User: An arginine stands on a beta strand, next to a helix, in tRNA 2-thiouridine synthesizing protein A from Gammaproteobacteria. That site is the target for a nanobody.

Target sequence: MDSSQLKIVTIDAIGQPCPMPLLMLKRALKANSITETKFHLISSDENSEVDILRYCQLHHLQCRFQMISDHEFHYEIAQNMQD

Starting nanobody: QVQLQESGGGLVAAGGSLRLSCAASGNSFKYYGMGWYRQAPGKERELVASITRRGITNYADSVKGRFTISRDNAKNTVYLAMASLKPEDTAVYYCAAGAAQYIGGPGRSESEYNYWGQGTQVTVSS

The predicted pose of the binder on its target:
């Protein structure tokens, strides 16, 4: 599947304390086909990093994490195409 | 801004062990993901191992079970412990650092590393 064909779902979790960013991600994953969607989650709670990255690792999702500032964290999440 | 310096390379017999170290200068080490890459003559640079700022590791299949990446954020240092070395492991080993960090398979992470060391030679004799 060519990744340029994926739709992008943005999850704006700025101002949401843990566990809300992870719960919002889980809802978006249920509502959208993982094979057709790339998720962009934005959070401001530094504790979301452990929640999001651990979840992605355990559930075999690709995640690109970037810390923009001490209060802005970006996660690009997609189906792991390694298989 | 980060500067990286590798050490610990050298000549070792097949079956032997080495530990590479990468010292980082600057105040931002604890925010970066770190990786070890290697390049053998005539080959493309390849990922060996990576570690996120919070310690989540990833390894190339060719080194799983033999190599271990670790980091000490208090000492601004990342390590690569290499065991059961083979002649095929002969390469220049590079330490890399970047603010973007990648979870999941050995994806397209090389371009995400903004800072690279000068490299250290590892030579494994048969």
């Amino acid at each position: 599947m060519d990744s340029s064909q994926l739709k992008i779902v943005t999850i704006d979790a700025i101002g949401q304390p843990c566990p809300m960013p992870l719960l919002m991600l889980k809802r978006a994953l249920k509502a959208n086909s993982i094979t057709e969607t790339k998720f962009h989650l934005i959070s401001s709670d530094e504790n979301s990093e452990v929640d999001i990255l651990r979840y992605c690792q355990l559930h075999h999702l690709q995640c690109r994490f970037q810390m923009i500032s001490d209060h802005e964290f970006h996660y690009e999440i997609a189906q792991n195409m390694q298989d | 801004q980060v500067q990286l310096q590798e050490s610990g390379g050298g000549l070792v017999a097949a079956g032997g062990s080495l530990r590479l170290s990468c010292a980082a200068s600057g105040n931002s080490f604890k925010y970066y993901g770190m990786g070890w890459y290697r390049q053998a003559p005539g080959k493309e640079r390849e990922l060996v191992a990576s570690i996120t700022r919070r310690g989540i590791t990833n390894y190339a299949d060719s080194v799983k079970g033999r190599f271990t990446i670790s980091r000490d954020n208090a000492k601004n240092t990342v390590y690569l412990a290499m065991a059961s070395l083979k002649p095929e492991d002969t390469a220049v080993y590079y330490c890399a650092a970047g603010a973007a960090q990648y979870i999941g398979g050995p994806g397209r992470s090389e371009s995400e590393y903004n800072y690279w060391g000068q490299g250290t030679q590892v030579t494994v004799s048969s």

How do the two meet?

Advisor: Every structure and binding change here is a computational prediction, not an observation. Numbering runs sequentially along each chain, without an antibody scheme.

That arginine, the target's Arg64, forms a salt bridge with binder Glu112. In the binder's CDR3 loop, Gln101 and Ile103 make backbone hydrogen bonds with target Phe65 and Cys63. CDR2 faces the helix, where binder Arg53 and Arg54 pair with target Glu49. This design begins as the running best, and every edit is to the binder.

User: True or false: the candidate changing alanine 99 to isoleucine binds less tightly than the running best.

Advisor: False; predicted binding is roughly equal. Both side chains only graze target Phe65, Gln66 and Met67, so the added hydrophobic bulk seems to find little to do. Ala99 stays.

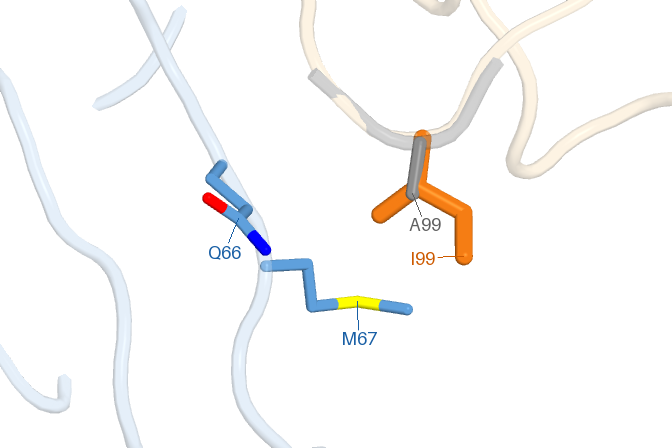
Alanine 99 to isoleucine near target Gln66 and Met67, with the old side chain gray, the new one orange and target residues blue. Only one of the repeated predictions is pictured each time, with dashes for its possible hydrogen bonds; the description keeps to bonds found in a majority of the models.

User: Is a candidate combining tyrosine 31 to valine, tyrosine 102 to histidine and isoleucine 103 to threonine stronger or weaker?

Advisor: Much weaker, by prediction. Originally, Tyr31 rests on target Met67, Tyr102 on Arg64, and Ile103 on Leu53 and Gln57. The candidate has no reliable placement. Shrinking three contacting side chains may cost too much packing, though no single edit can be blamed. None is kept.

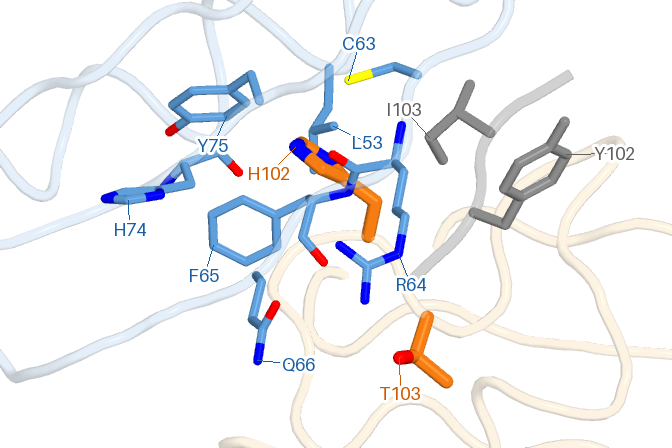
Isoleucine 103 to threonine and tyrosine 102 to histidine, laid onto the earlier pose near target Leu53, Cys63 and Arg64.

User: Tell me if alanine 100 to leucine compromises binding.

Advisor: Yes, predicted binding is compromised. Ala100 lies against target Arg64, while the leucine candidate cannot be positioned with confidence. Leucine may be too large so close to the strand, and it is dropped.

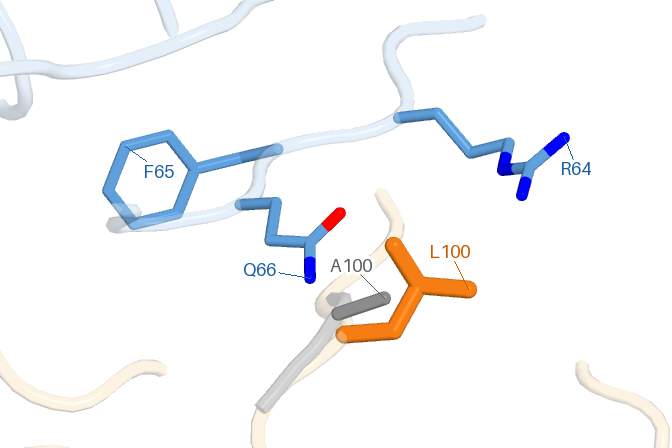
Alanine 100 to leucine beside target Arg64, Phe65 and Gln66.

User: True or false: combining arginine 54 to glycine, isoleucine 103 to valine and proline 106 to phenylalanine loosens binding.

Advisor: False; it is predicted to bind more tightly. Gly54 gives up the arginine's salt bridge with target Glu49. Val103 keeps the backbone bond to target Cys63 and nestles against that residue and Leu53. Pro106 skims target Gln82, whereas Phe106 has no consistent partner in this model. These contacts don't explain the gain or single out an edit. All three enter the running best.

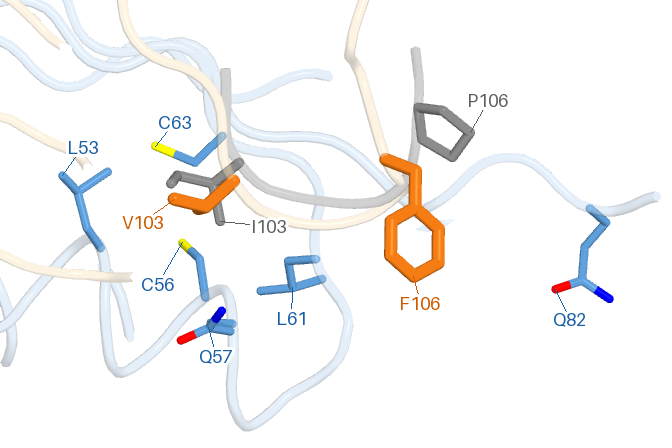
Isoleucine 103 to valine and proline 106 to phenylalanine, with target Leu53, Cys63 and Gln82.

User: Does isoleucine 56 to glycine make a stronger or weaker binder?

Advisor: Weaker, in the prediction. Ile56 covers Val50, Leu53 and Arg54 on the target helix, and glycine holds none of them. That probably uncovers a hydrophobic patch, so Ile56 stays.

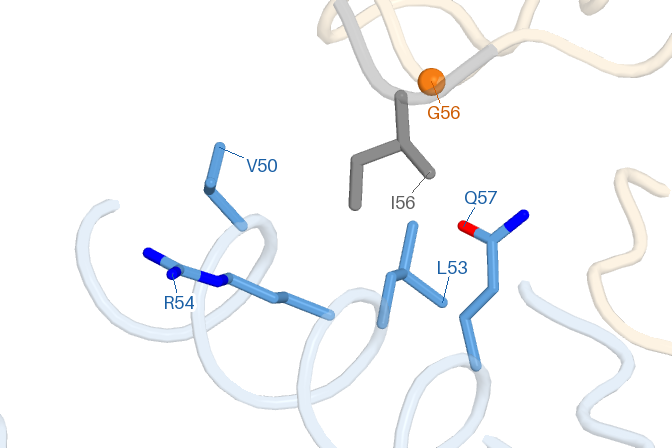
Isoleucine 56 to glycine opposite target Val50, Leu53 and Arg54.

User: Tell me if threonine 57 to isoleucine compromises binding.

Advisor: No, predicted binding is intact, at about the same level. Either residue bonds to target Gln57 through its backbone, which may make the side chain unimportant. Binder Ile56 loses its contact with target Val50, and the edit is not adopted.

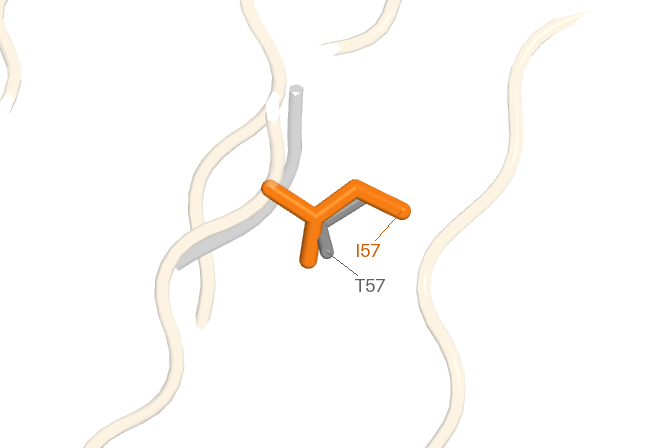
Threonine 57 to isoleucine, with no target residue close enough to draw.

User: True or false: tyrosine 102 to tryptophan weakens binding.

Advisor: False; the model has it binding more tightly. Tyr102 leans on target Arg64, while tryptophan only brushes Leu53, Cys63 and Arg64. Elsewhere, binder Val103 gains target Cys56, and binder Tyr31 leaves target Met67. The larger ring may help by reseating the loop, since its own contacts are light. Trp102 joins the running best.

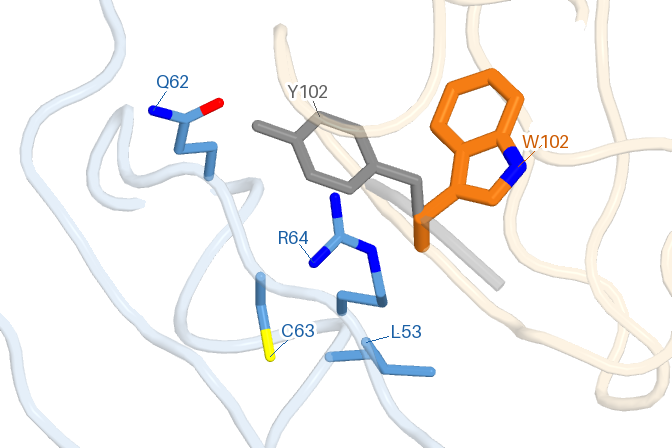
Tyrosine 102 to tryptophan near target Leu53, Cys63 and Arg64.

User: Is the glycine 54 to leucine candidate stronger or weaker?

Advisor: It is predicted to be weaker. Gly54 just reaches target Val50, whereas leucine presses on Glu49. A hydrocarbon against a carboxylate offers no charge pairing and may displace its water. Gly54 stays.

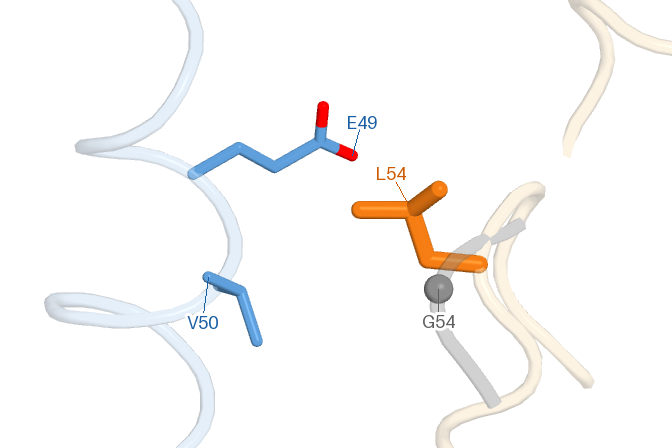
Glycine 54 to leucine beside target Glu49 and Val50.

User: Tell me if isoleucine 56 to leucine compromises binding.

Advisor: Yes, predicted binding suffers. Leucine retains target Leu53 and Arg54 but misses Val50. The two side chains are isomers, so shape seems to matter as well as hydrophobicity. Ile56 remains.

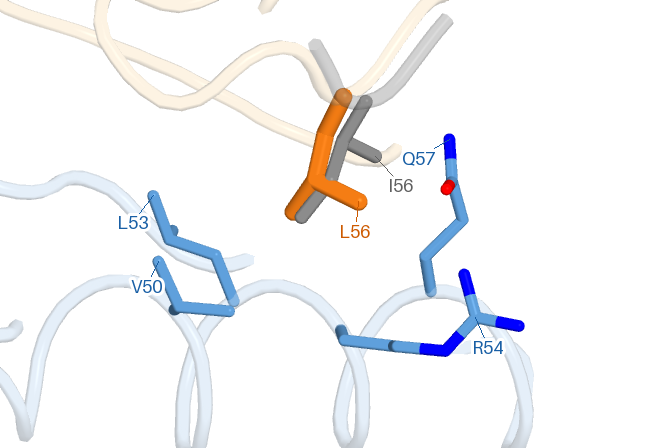
Isoleucine 56 to leucine against target Val50, Leu53 and Arg54.

User: True or false: glycine 104 to serine gives looser binding than the running best.

Advisor: True, as modelled. Gly104 sits lightly by target Leu61, Gln62 and Asn80, and serine also approaches Cys56, Gln57 and His60. Binder Val103 loses target Cys56, while binder Gly105 and Phe106 lose the backbone bonds they have by now with target Asn80 and Gln62. Binder Tyr31 and Arg53 gain contacts around target Met67, evidently without compensating. The loop may need glycine's compactness or flexibility, and Gly104 stays.

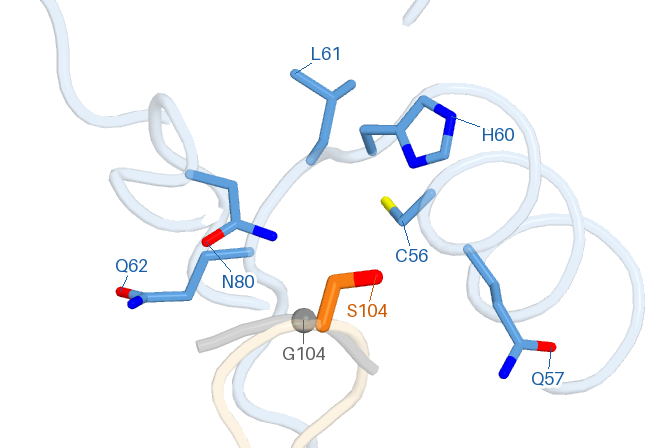
Glycine 104 to serine among target Gln57, Leu61, Gln62 and Asn80.

User: Stronger or weaker with threonine 52 to serine?

Advisor: Weaker, the model predicts. Thr52 grazes target Leu53, while serine hydrogen-bonds to Glu49. Binder Tyr31 and Arg53 again engage target Met67, but binder Val103 loses target Cys56, and Phe106 lets go of target Gln62 and Cys63. The new bond seems to come with a shift that loosens CDR3. The edit is dropped.

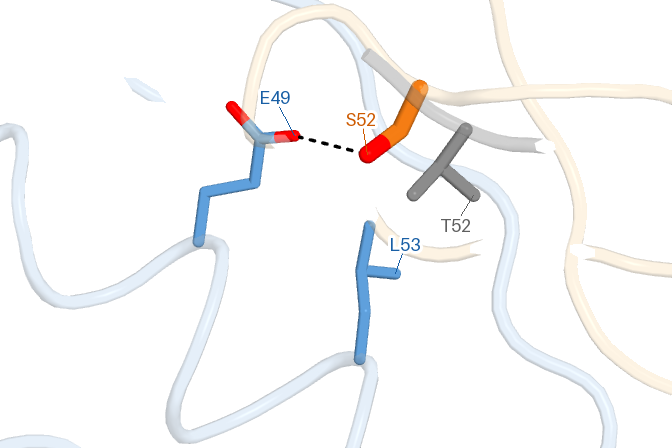
Threonine 52 to serine near target Glu49 and Leu53.

User: Tell me if threonine 52 to arginine compromises binding.

Advisor: Yes, severely, by prediction. Threonine's light touch on target Leu53 gives way to a complex with no dependable arrangement. Although target Glu49 is nearby, a long charged side chain probably lacks room. Thr52 stays.

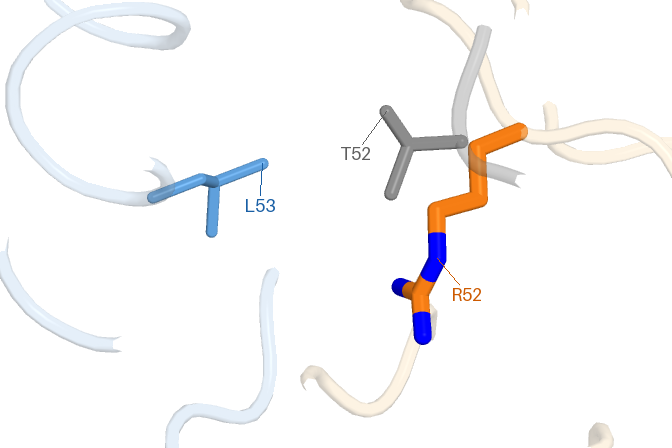
Threonine 52 to arginine next to target Leu53.

User: True or false: combining alanine 100 to phenylalanine, tryptophan 102 to threonine and valine 103 to tryptophan weakens binding.

Advisor: True, and the predicted loss is large. In the running best, Ala100 and Trp102 skirt the target strand, while Val103 fits among target Leu53, Cys56, Gln57 and Cys63. No trustworthy placement emerges for the candidate. The rings at 100 and 103 may crowd the strand pairing, but the edits cannot be separated. None carries forward.

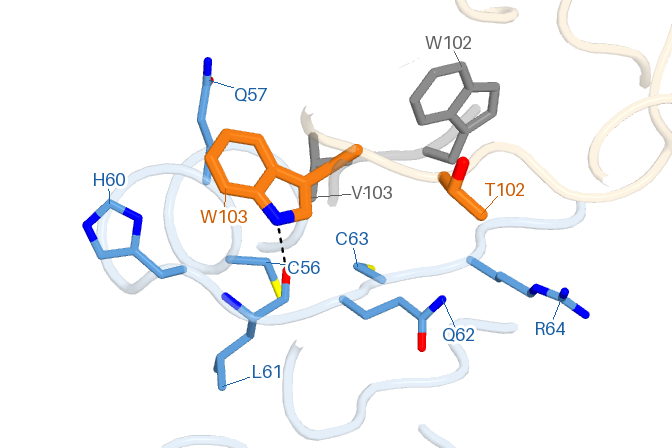
Valine 103 to tryptophan and tryptophan 102 to threonine near target Cys56, Gln57, Cys63 and Arg64.

User: Is the alanine 100 to threonine candidate stronger or weaker?

Advisor: Stronger, by prediction. Alanine now makes only glancing contact with the strand, whereas threonine settles against target Arg64 and Gln66, though binder Val103 loses target Cys56. A short, partly polar side chain plausibly fills this polar spot where leucine seems too big. Thr100 enters the running best.

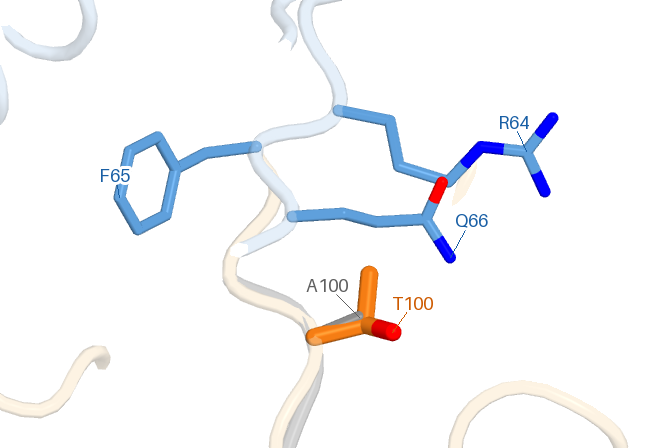
Alanine 100 to threonine beside target Arg64, Phe65 and Gln66.

User: Tell me if phenylalanine 106 to leucine compromises binding.

Advisor: Yes, predicted binding falls sharply. Phe106 now lies across target Gln62, Cys63, Arg64 and Glu76, with a backbone bond to Gln62. Leucine keeps no lasting contact. A broad, flat ring probably suits this surface better than a branched chain, so Phe106 stays.

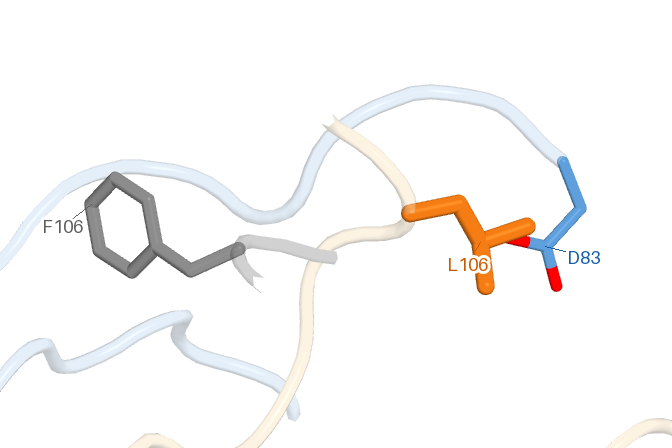
Phenylalanine 106 to leucine near target Asp83, with the old binder laid onto the new pose.

User: True or false: isoleucine 56 to histidine, glycine 104 to alanine and arginine 108 to histidine together loosen binding.

Advisor: True, greatly so in the model. Of isoleucine's target partners, His56 keeps only Leu53. Ala104 edges toward target Cys56, Gln57 and Cys63, and His108 loses the arginine's contact with target Gln82. Backbone bonds from binder Thr57 to target Gln57 and binder Gly105 to target Asn80 also vanish. This echoes earlier losses at 56 and 104, without isolating a cause. The running best is unchanged.

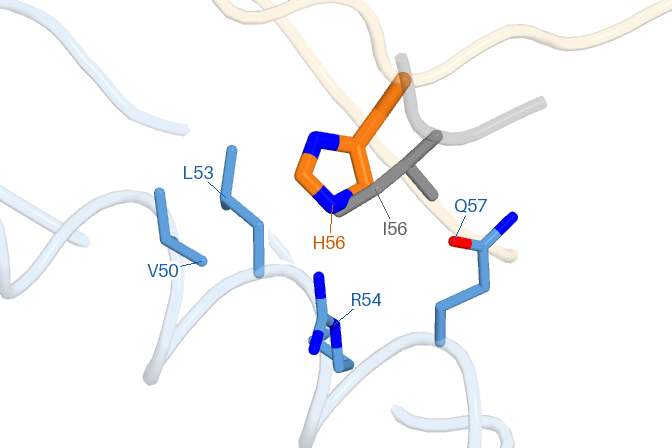
Isoleucine 56 to histidine opposite target Val50, Leu53 and Arg54.

User: Stronger or weaker with isoleucine 56 to threonine, valine 103 to phenylalanine and arginine 108 to histidine?

Advisor: Far weaker, as computed. Ile56 and Val103 both hold target Leu53, and Arg108 meets target Gln82, but the candidate's position is uncertain. Reduced helix coverage and crowding at 103 could both contribute. The edits are dropped.

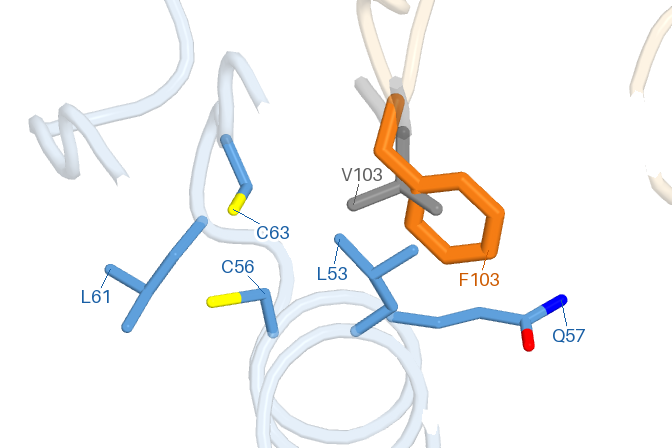
Valine 103 to phenylalanine among target Leu53, Cys56, Gln57 and Cys63.

User: Tell me if phenylalanine 106 to glutamate compromises binding.

Advisor: Yes, the predicted drop is steep. Glutamate loses the ring's hold on the target strands and only brushes target Gln82, forming no salt bridge with Arg64. As with leucine, the missing aromatic face is the likely reason. Phe106 stays.

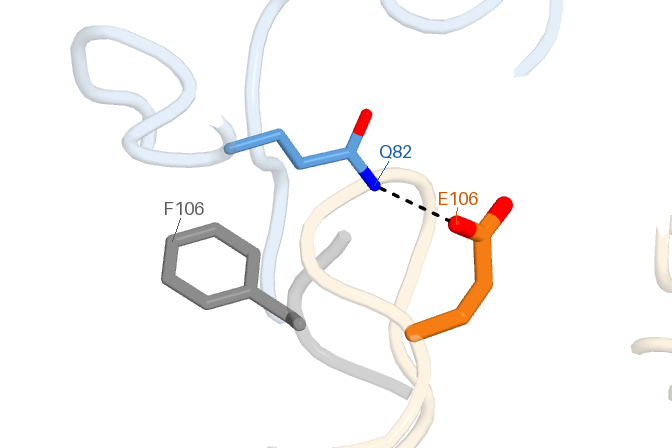
Phenylalanine 106 to glutamate near target Gln82, with the old binder laid onto the new pose.

User: Which design is best overall?

Advisor: The one carrying arginine 54 to glycine, alanine 100 to threonine, tyrosine 102 to tryptophan, isoleucine 103 to valine and proline 106 to phenylalanine. It is predicted to bind far better than the start, with a confidently modelled interface.

Final sequence: QVQLQESGGGLVAAGGSLRLSCAASGNSFKYYGMGWYRQAPGKERELVASITRGGITNYADSVKGRFTISRDNAKNTVYLAMASLKPEDTAVYYCAAGATQWVGGFGRSESEYNYWGQGTQVTVSS

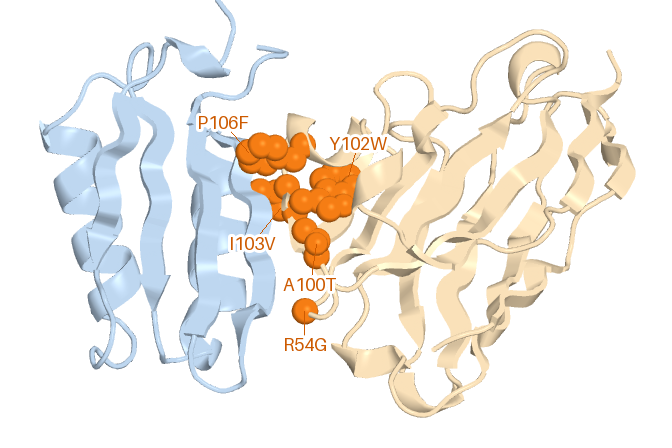
The final complex, with the target pale blue, the binder pale orange and side chains that differ from the start as orange spheres.

User: What does this target want from a binder?

Advisor: The predictions favor a CDR3 that pairs with the target strand, through backbone bonds from binder Gln101 to Phe65 and binder Val103 to Cys63. Around that pairing, they favor a short, partly polar threonine at binder position 100, tryptophan at 102, a compact hydrophobic side chain at 103, glycine at 104 and an aromatic ring at 106. Binder Thr100, Phe106 and Glu112 surround target Arg64.

On the helix, they favor binder Ile56 over target Val50, Leu53 and Arg54, with threonine at binder position 52 and glycine at 54. Salt bridges from binder Arg53 to target Glu49 and binder Glu112 to target Arg64 persist, though neither is tested by an edit.

They disfavor leucine at 54 or 100, serine at 104, and replacing Thr52, Ile56 or Phe106 with any of the residues tried. Large rings at 103 also look risky, although they appear only alongside other edits.